A nanobody against an Algoriphagus methyltransferase domain-containing protein

The binder covered a patch of this Algoriphagus protein made up of a strand rich in aromatic residues, the helical segments beside it and a nearby loop. All structures were modeled, so every effect on binding described here is a prediction and not a measurement.

Target sequence: MKDPRYHWEEVYQTKDSTKVGWFQSKPEKSLSCIHKIDLPKDVRIIDVGGGDSLLVDHLLDEGYKGLHVLDISNGALKNAQNRLASKSSQVFWHAQDILQGLDPSLKFDLWHDRAAFHFFTEEKDQIRYREIVSASLNKGGFFIIGTFSPKGPNTCSGLPICQYSIAALSHFFSKSFRLFEGFNYDHITPSGSIQNYSMAILRRR

Starting nanobody sequence: QVQLVESGGGLVQPGRSLRLSCAASGYSISLQTMAWYRQAPGKQRELVASIYFDDKTNYADSVKGRFTISRDNGKNTVYLQMNSLKPEDTAVYYCNVQAIDYWGQGTQVTVSS

The predicted pose of the binder on its target:
């Protein structure tokens, strides 16, 4: 399998971040989930596959202090750092493939993944991801996951993805997580096309 | 495991120099803001210097012109060059990843005649 880092580095080097299909000027659904959970501001939060997403900008503005952003693309993370300027010092940046795992001493209270997990189309990678998120979240912590739904696209950025219903997400993660809430919504890309998402809030047993 | 290991402390006479090192393992410092703090006996821990991901630096007023923070991303190591040391610089010096509460064990610097 081709190293996905080459694909994502090229995307972030060559495309305007405001015109890619996953762009959100304000990540309303993710923020709504986080607000519903209502965690203390000093909890540890990781945005997996965050790229140069504006989620971290909004969370910093809201006073969250334990922010981590992980992406396989170093270029995406540098874009976000440049945008945040001096505020970037308040964020821990992980330039790595999530399947390599995280330091066991890093435990989180919130794990957010929008449109990253669904790129893992091989069962072994899906299982490895499940092991990592299960080991990395504190008991009682929250896992927010958004993927394309069965009504959404079956590719993203020219790459194949796996679609999930809320029930499928709940079932796949059920050993360590219970479903707290789930919903579907439509994301409108900058070009106007419609992408239906499944969004699930899962809680670590 | 994420670890920060400080070294280079010791006993020195006033006016002399020391260079502290902080070797990181378990993660890359290249995208992080790194800092040195110090704590003298009976005092609160205070920021001494920080170095940002783009190598911009910041210093406490008490050390400006005497101390220099730097890093070598290839060695995953942060340095603090301390020149013109004074007795008031006596403290345990800690390396820190500024975004999170990861601290080294500290290295003692004692400046006395």
């Amino acid at each position: 399998m081709k190293d996905p880092r080459y694909h994502w580095e090229e995307v972030y080097q060559t495309k305007d971040s405001t015109k890619v299909g996953w762009f959100q000027s304000k990540p309303e659904k993710s923020l709504s989930c986080i607000h519903k959970i209502d965690l203390p501001k000093d909890v540890r939060i990781i945005d997996v596959g965050g790229g140069d997403s504006l989620l971290v900008d909004h969370l910093l503005d809201e006073g969250y202090k334990g922010l981590h952003v992980l992406d396989i693309s170093n270029g995406a993370l540098k874009n976000a750092q440049n945008r945040l300027a001096s505020k970037s010092s308040q964020v821990f940046w992980h330039a790595q493939d999530i399947l390599q795992g995280l330091d066991p001493s890093l435990k989180f209270d919130l794990w957010h993944d929008r449109a990253a997990f669904h790129f893992f189309t091989e069962e072994k990678d899906q299982i490895r991801y499940r092991e990592i998120v299960s080991a990395s979240l504190n008991k009682g912590g929250f896992f927010i996951i958004g993927t394309f739904s069965p009504k959404g696209p079956n590719t993203c950025s020219g790459l194949p993805i796996c679609q999930y219903s809320i029930a499928a997400l709940s079932h796949f993660f059920s050993k360590s997580f219970r479903l707290f809430e789930g919903f579907n919504y439509d994301h409108i890309t900058p070009s106007g096309s419609i992408q239906n998402y499944s969004m699930a809030i899962l809680r670590r047993r | 495991q994420v670890q920060l290991v400080e070294s280079g402390g010791g006993l020195v006479q006033p006016g002399r120099s020391l260079r502290l090192s902080c070797a990181a393992s378990g993660y890359s410092i290249s995208l992080q803001t790194m800092a040195w703090y110090r704590q003298a006996p009976g005092k609160q821990r205070e920021l001494v210097a920080s170095i940002y991901f783009d190598d911009k630096t910041n210093y406490a007023d008490s050390v400006k012109g005497r101390f220099t923070i730097s890093r070598d991303n290839g060695k995953n190591t942060v340095y603090l060059q301390m020149n013109s040391l004074k007795p008031e610089d006596t403290a345990v010096y800690y390396c820190n990843v500024q975004a999170i509460d990861y601290w080294g064990q500290g290295t003692q610097v004692t400046v006395s005649s």

Residues are numbered sequentially along each chain, without an antibody numbering scheme. Each round made swaps in the template, the best binder up to that point.

Round 1. The swaps were Y to L at position 27, L to Y at position 31 and Y to A at position 102, and their predicted consequence for complex formation was a loss. In CDR1, Y27 had rested against target F92 and L31 against target K78 and W93, while Y102 in CDR3 only grazed target S105. The variant could not be placed reliably, and the starting design remained the template.

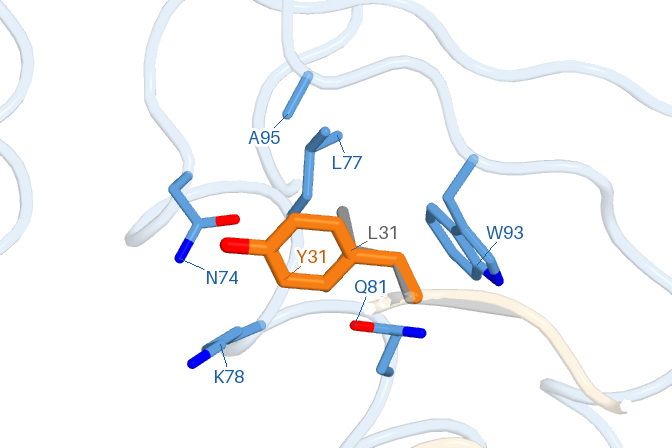
L to Y at position 31, overlaid on the earlier pose near target K78, Q81 and W93, with old side chains gray, new ones orange and target residues blue. Dashes in these pictures mark polar contacts in a single prediction; the text goes by what most predictions agree on, which may be fewer bonds.

Round 2. With T to V at position 33 and A to S at position 99, predicted affinity decreased. T33 in CDR1 had touched target S89, and A99 in CDR3 had nestled against target Q90, V91 and F92. One site lost a hydroxyl and the other gained one, but no dependable pose showed which mattered.

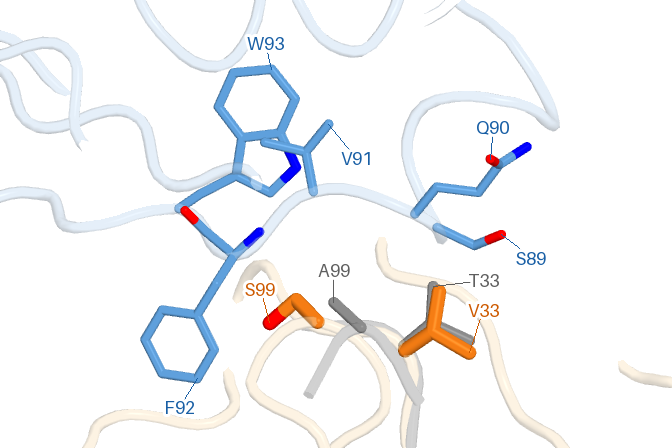
T to V at position 33 and A to S at position 99, overlaid on the earlier pose near target S89 and F92.

Round 3. In the modeled complex, the variant with G to L at position 26 and Y to Q at position 27 bound more favorably and became the template. Q27 lay against target F92 as the tyrosine had, and L26, like the glycine, only brushed target D103. The binder's V2 lost its hold on D103, so the contacts did not explain the gain.

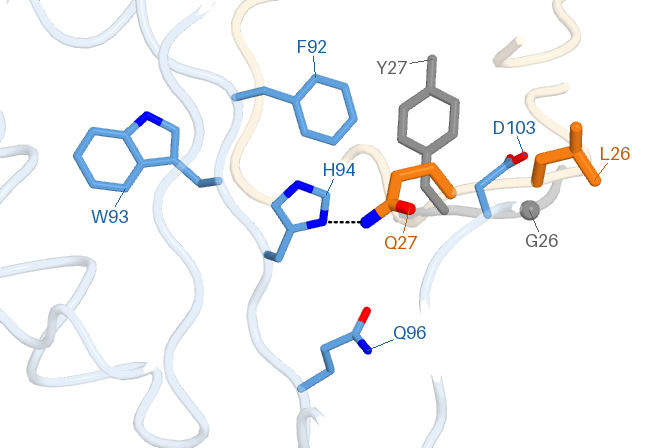
G to L at position 26 and Y to Q at position 27, near target F92, H94 and D103.

Round 4. Predicted binding by the variant with L to A at position 26 and Q to N at position 98 trailed the template's by far. Both swaps shortened residues with only marginal contacts, L26 with target D103 and Q98 with target S89. Those contacts could not account for the loss, and the variant's placement was uncertain.

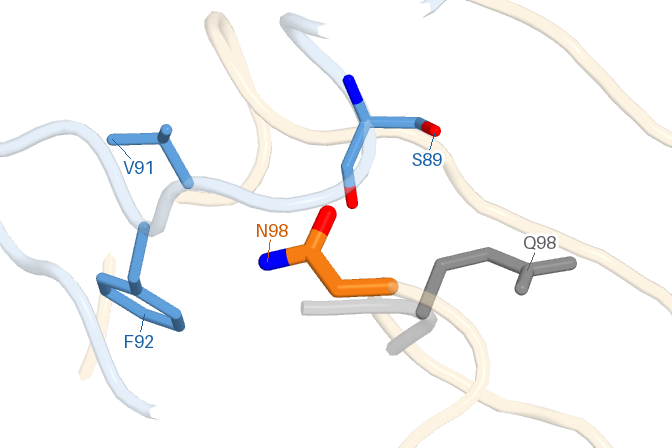
Q to N at position 98, overlaid on the earlier pose near target S89, V91 and F92.

Round 5. The swaps F to W at position 53 and A to F at position 99 brought a large predicted loss. F53 in CDR2 had lain across target K78, Q81, N82 and S88, while A99 had formed a backbone-to-backbone hydrogen bond with target S89. Larger rings may have crowded either site, though no trustworthy pose emerged.

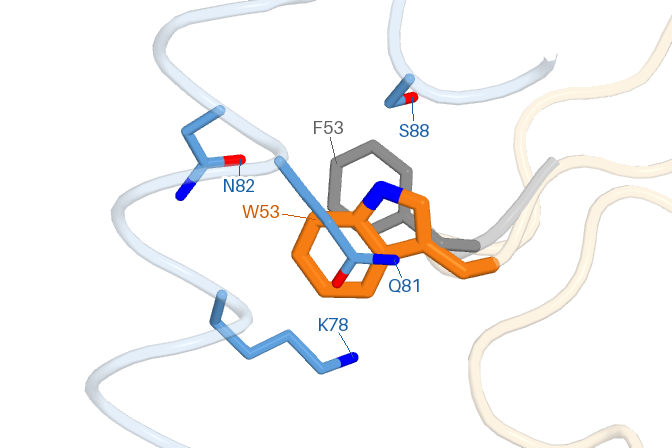
F to W at position 53, overlaid on the earlier pose near target K78, Q81, N82 and S88.

Round 6. With L to I at position 31 and Q to S at position 32, predicted affinity fell steeply. L31 had fitted against target K78, W93 and A95, and Q32 had hydrogen-bonded to the backbone of target W93. Isoleucine branches closer to the main chain and serine has less reach, so either might explain why the binder found no settled position.

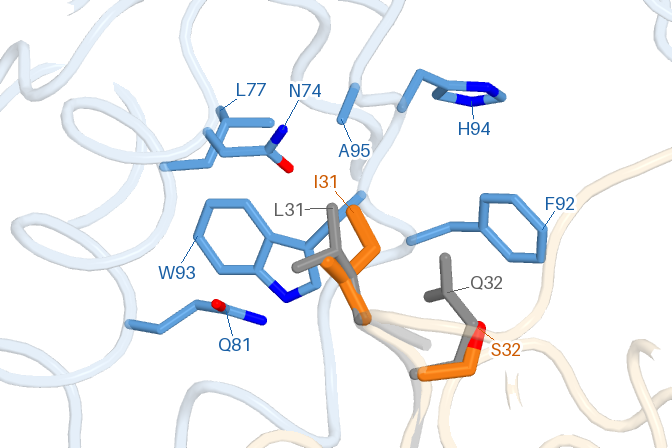
L to I at position 31 and Q to S at position 32, overlaid on the earlier pose near target Q81, F92 and W93.

Round 7. The variant with Y to E at position 52 and A to I at position 99 was modeled as binding much less favorably. Y52 in CDR2 had only skimmed target S89, whereas A99 sat close against target Q90, V91 and F92. The pose was unreliable, leaving both the new charge and the added bulk as possible causes.

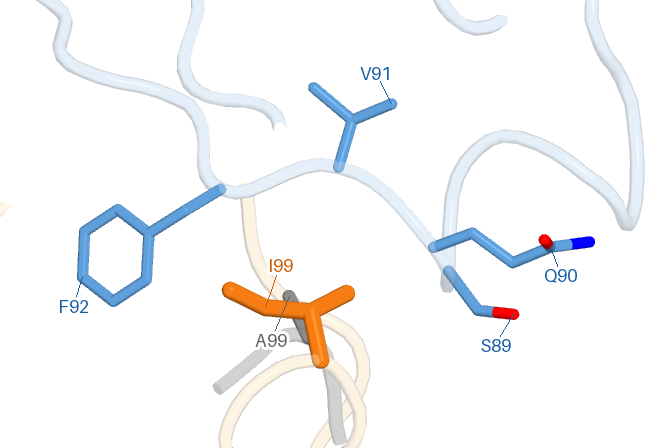
A to I at position 99, near target S89, Q90, V91 and F92.

Round 8. Predicted binding with L to A at position 31 and I to A at position 100 fell far behind the template's. L31 had met target W93, and I100 in CDR3 had met target F92. Trimming both probably removed nonpolar surface that covered these rings, although no firm pose was obtained.

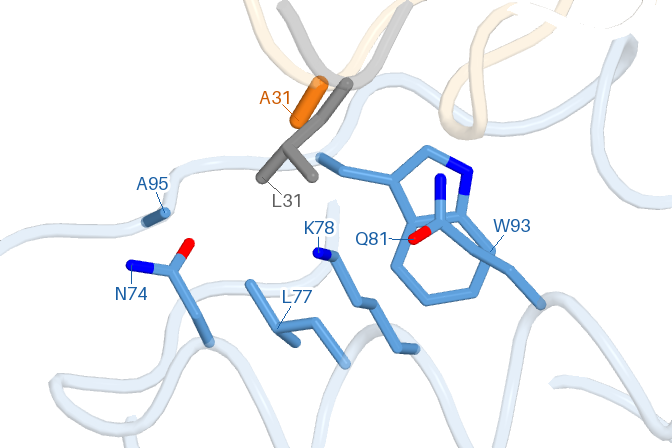
L to A at position 31, near target K78, Q81, W93 and A95.

Round 9. For T to S at position 33 and F to Y at position 53, the predicted consequence was a large loss. S33 still touched target S89. Y53 stayed against target Q81 and S88 and gained a hydrogen bond to N82, but no longer lay against K78. A new hydrogen bond need not repay the cost of taking polar groups out of water, which may have been the case here.

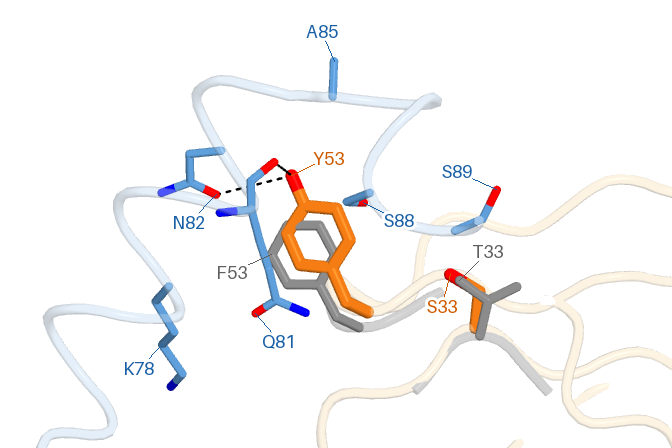
T to S at position 33 and F to Y at position 53, near target K78, Q81, N82 and S89.

Round 10. With L to G at position 26, Q to Y at position 27 and Q to E at position 98, predicted affinity decreased. G26 made no lasting contact, Y27 rested on target F92, and E98 remained at the fringe of target S89. Undoing round 3 fitted the decline, but the added charge could also have contributed.

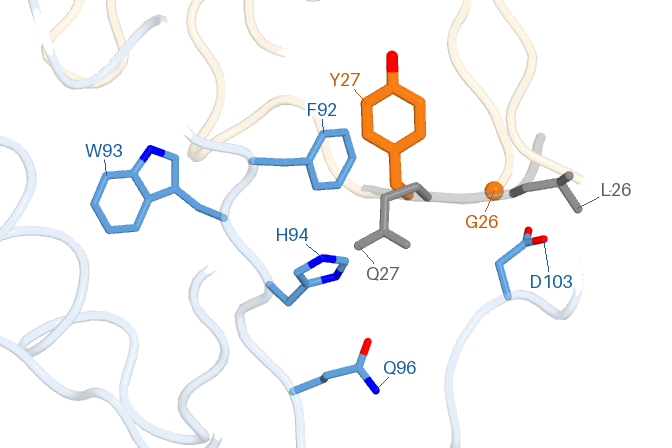
L to G at position 26 and Q to Y at position 27, near target F92, H94 and D103.

Round 11. In the model, the variant with L to I at position 26, Q to V at position 27 and T to V at position 33 bound far less favorably. The old residues had sat by target D103, F92 and S89, respectively. Side chains that branch near the backbone restrict its shape and may have disturbed CDR1, but the pose was too uncertain to tell.

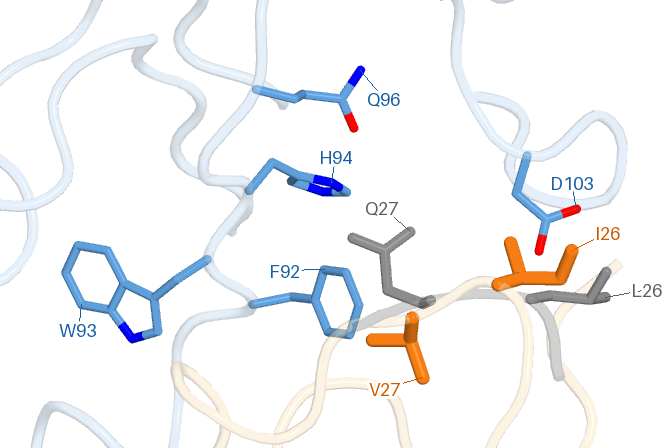
L to I at position 26 and Q to V at position 27, near target F92, H94 and D103.

Round 12. Predicted binding with L to P at position 31, F to G at position 53 and V to W at position 97 trailed by a wide margin. Proline constrained a backbone that had hydrogen-bonded to target Q81, glycine removed the ring covering the same helix, and tryptophan added bulk where V97 in CDR3 had met target F92. Any of these could have cost the binder its defined pose.

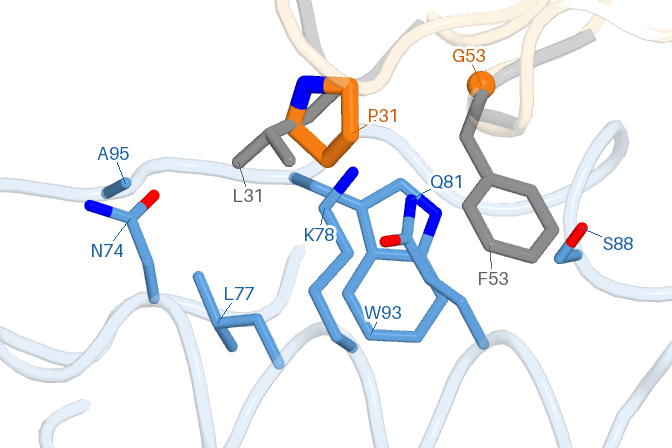
L to P at position 31 and F to G at position 53, overlaid on the earlier pose near target K78, Q81 and W93.

Round 13. The swaps Q to Y at position 27, F to Y at position 53 and A to S at position 99 gave a large predicted loss. They added hydroxyls where the template had touched target F92 and the helix bearing Q81. No convincing pose resulted, and each swap had already appeared in a losing combination, so none could be singled out.

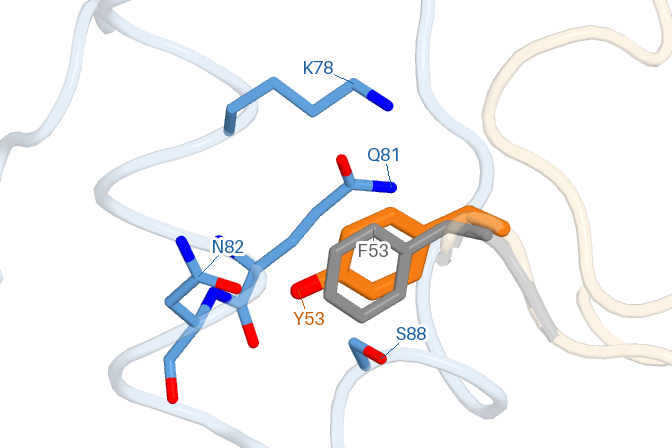
F to Y at position 53, overlaid on the earlier pose near target K78, Q81, N82 and S88.

Round 14. With L to Y at position 31 and A to H at position 99, predicted affinity dropped sharply. Rings with polar atoms replaced the nonpolar side chains against target W93 and F92. They may have been poorly accommodated, but the model offered no secure placement to examine.

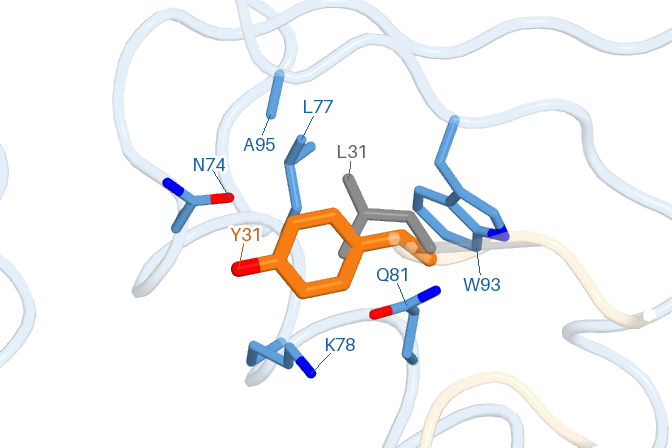
L to Y at position 31, overlaid on the earlier pose near target L77, K78 and W93.

Round 15. The variant with L to G at position 26 and A to G at position 99 was computed to bind much less favorably, and its pose was unresolved. Glycine removed the methyl group of A99 beside target V91 and F92, along with the leucine near target D103. It may also have loosened both loops, making them costlier to order on binding.

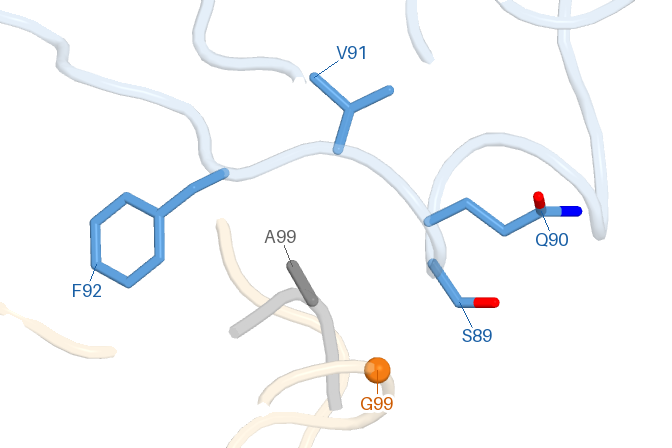
A to G at position 99, near target S89, Q90, V91 and F92.

Round 16. Predicted binding with S to G at position 30 and L to F at position 31 surpassed the template's, and both swaps were carried forward. F31 kept the leucine's contacts, including the backbone hydrogen bond to target Q81, and also reached target N74 and L77. Its ring plausibly filled the space between helix and strand, and it lacked the hydroxyl of the tyrosine tried earlier. Position 30 made no consistent contact, though glycine may have helped the loop adjust. Elsewhere in the binder, L26 replaced Q27 against target F92, V2 regained target D103, and A99 lost its hydrogen bond to target S89.

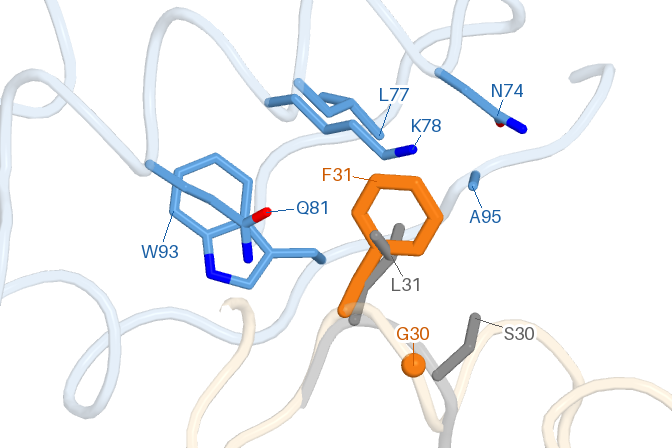
S to G at position 30 and L to F at position 31, near target N74, L77, K78 and W93.

Round 17. For L to G at position 26, F to L at position 31 and T to V at position 33, the predicted consequence was a large loss. G26 gave up target F92, L31 fell short of target N74, and V33 could not make the hydrogen bond that T33 had formed with target S89 in this template. The binder's V2 and S28 also lost their hydrogen bonds to target D103 and A95. A few new contacts, including Q27 with target F92, apparently did not compensate.

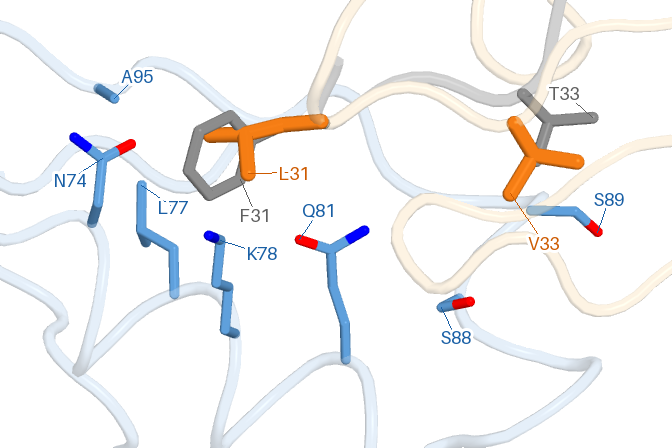
F to L at position 31 and T to V at position 33, near target N74, L77 and S89.

Round 18. With S to Y at position 28, Y to A at position 52 and D to N at position 101, predicted affinity increased, and all three swaps were kept. S28 in CDR1 had hydrogen-bonded to the backbone of target A95, whereas Y28 lay along target F92, W93, H94 and A95 and hydrogen-bonded to H94. A52 gave up a faint contact with target S89, and position 101 stayed free of persistent contacts. A99 regained its backbone bond to target S89 as T33 lost its own hydrogen bond there. The tyrosine's broad coverage was the likeliest source of the gain, though it was not tested alone.

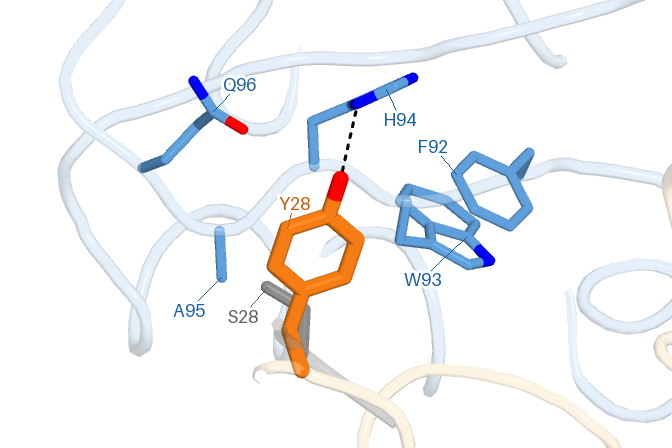
S to Y at position 28, near target F92, W93, H94 and A95.

The round 18 design was the best overall, carrying L26, Q27, Y28, G30, F31, A52 and N101. Its predicted binding was far better than that of the start, with moderate confidence in the modeled interface.

Final nanobody sequence: QVQLVESGGGLVQPGRSLRLSCAASLQYIGFQTMAWYRQAPGKQRELVASIAFDDKTNYADSVKGRFTISRDNGKNTVYLQMNSLKPEDTAVYYCNVQAINYWGQGTQVTVSS

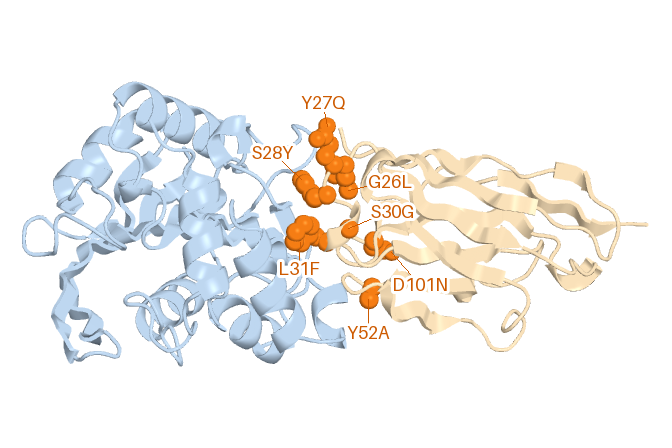
The whole final complex, with the target pale blue, the binder pale orange and side chains that differ from the start as orange spheres.

The predictions favored a binder that covered the target's aromatic strand. Binder L26, Y28, Q32, V97, A99 and I100 gathered around target F92, supplying mostly nonpolar surface, with Y28 and Q32 adding hydrogen bonds to the strand. Phenylalanine was preferred at position 31, between target W93 and the neighboring helix, and at position 53, against target Q81 and N82. Small side chains suited the region around target S89, with threonine at position 33 and alanine at position 99, while the backbone of binder Q1 and V2 held target D103.

The predictions disfavored variants with tyrosine, isoleucine, alanine or proline at position 31, a return to glycine at position 26, and every replacement tried at positions 33, 53 and 99. Because swaps were always made in groups, these preferences remain inferences about the individual positions.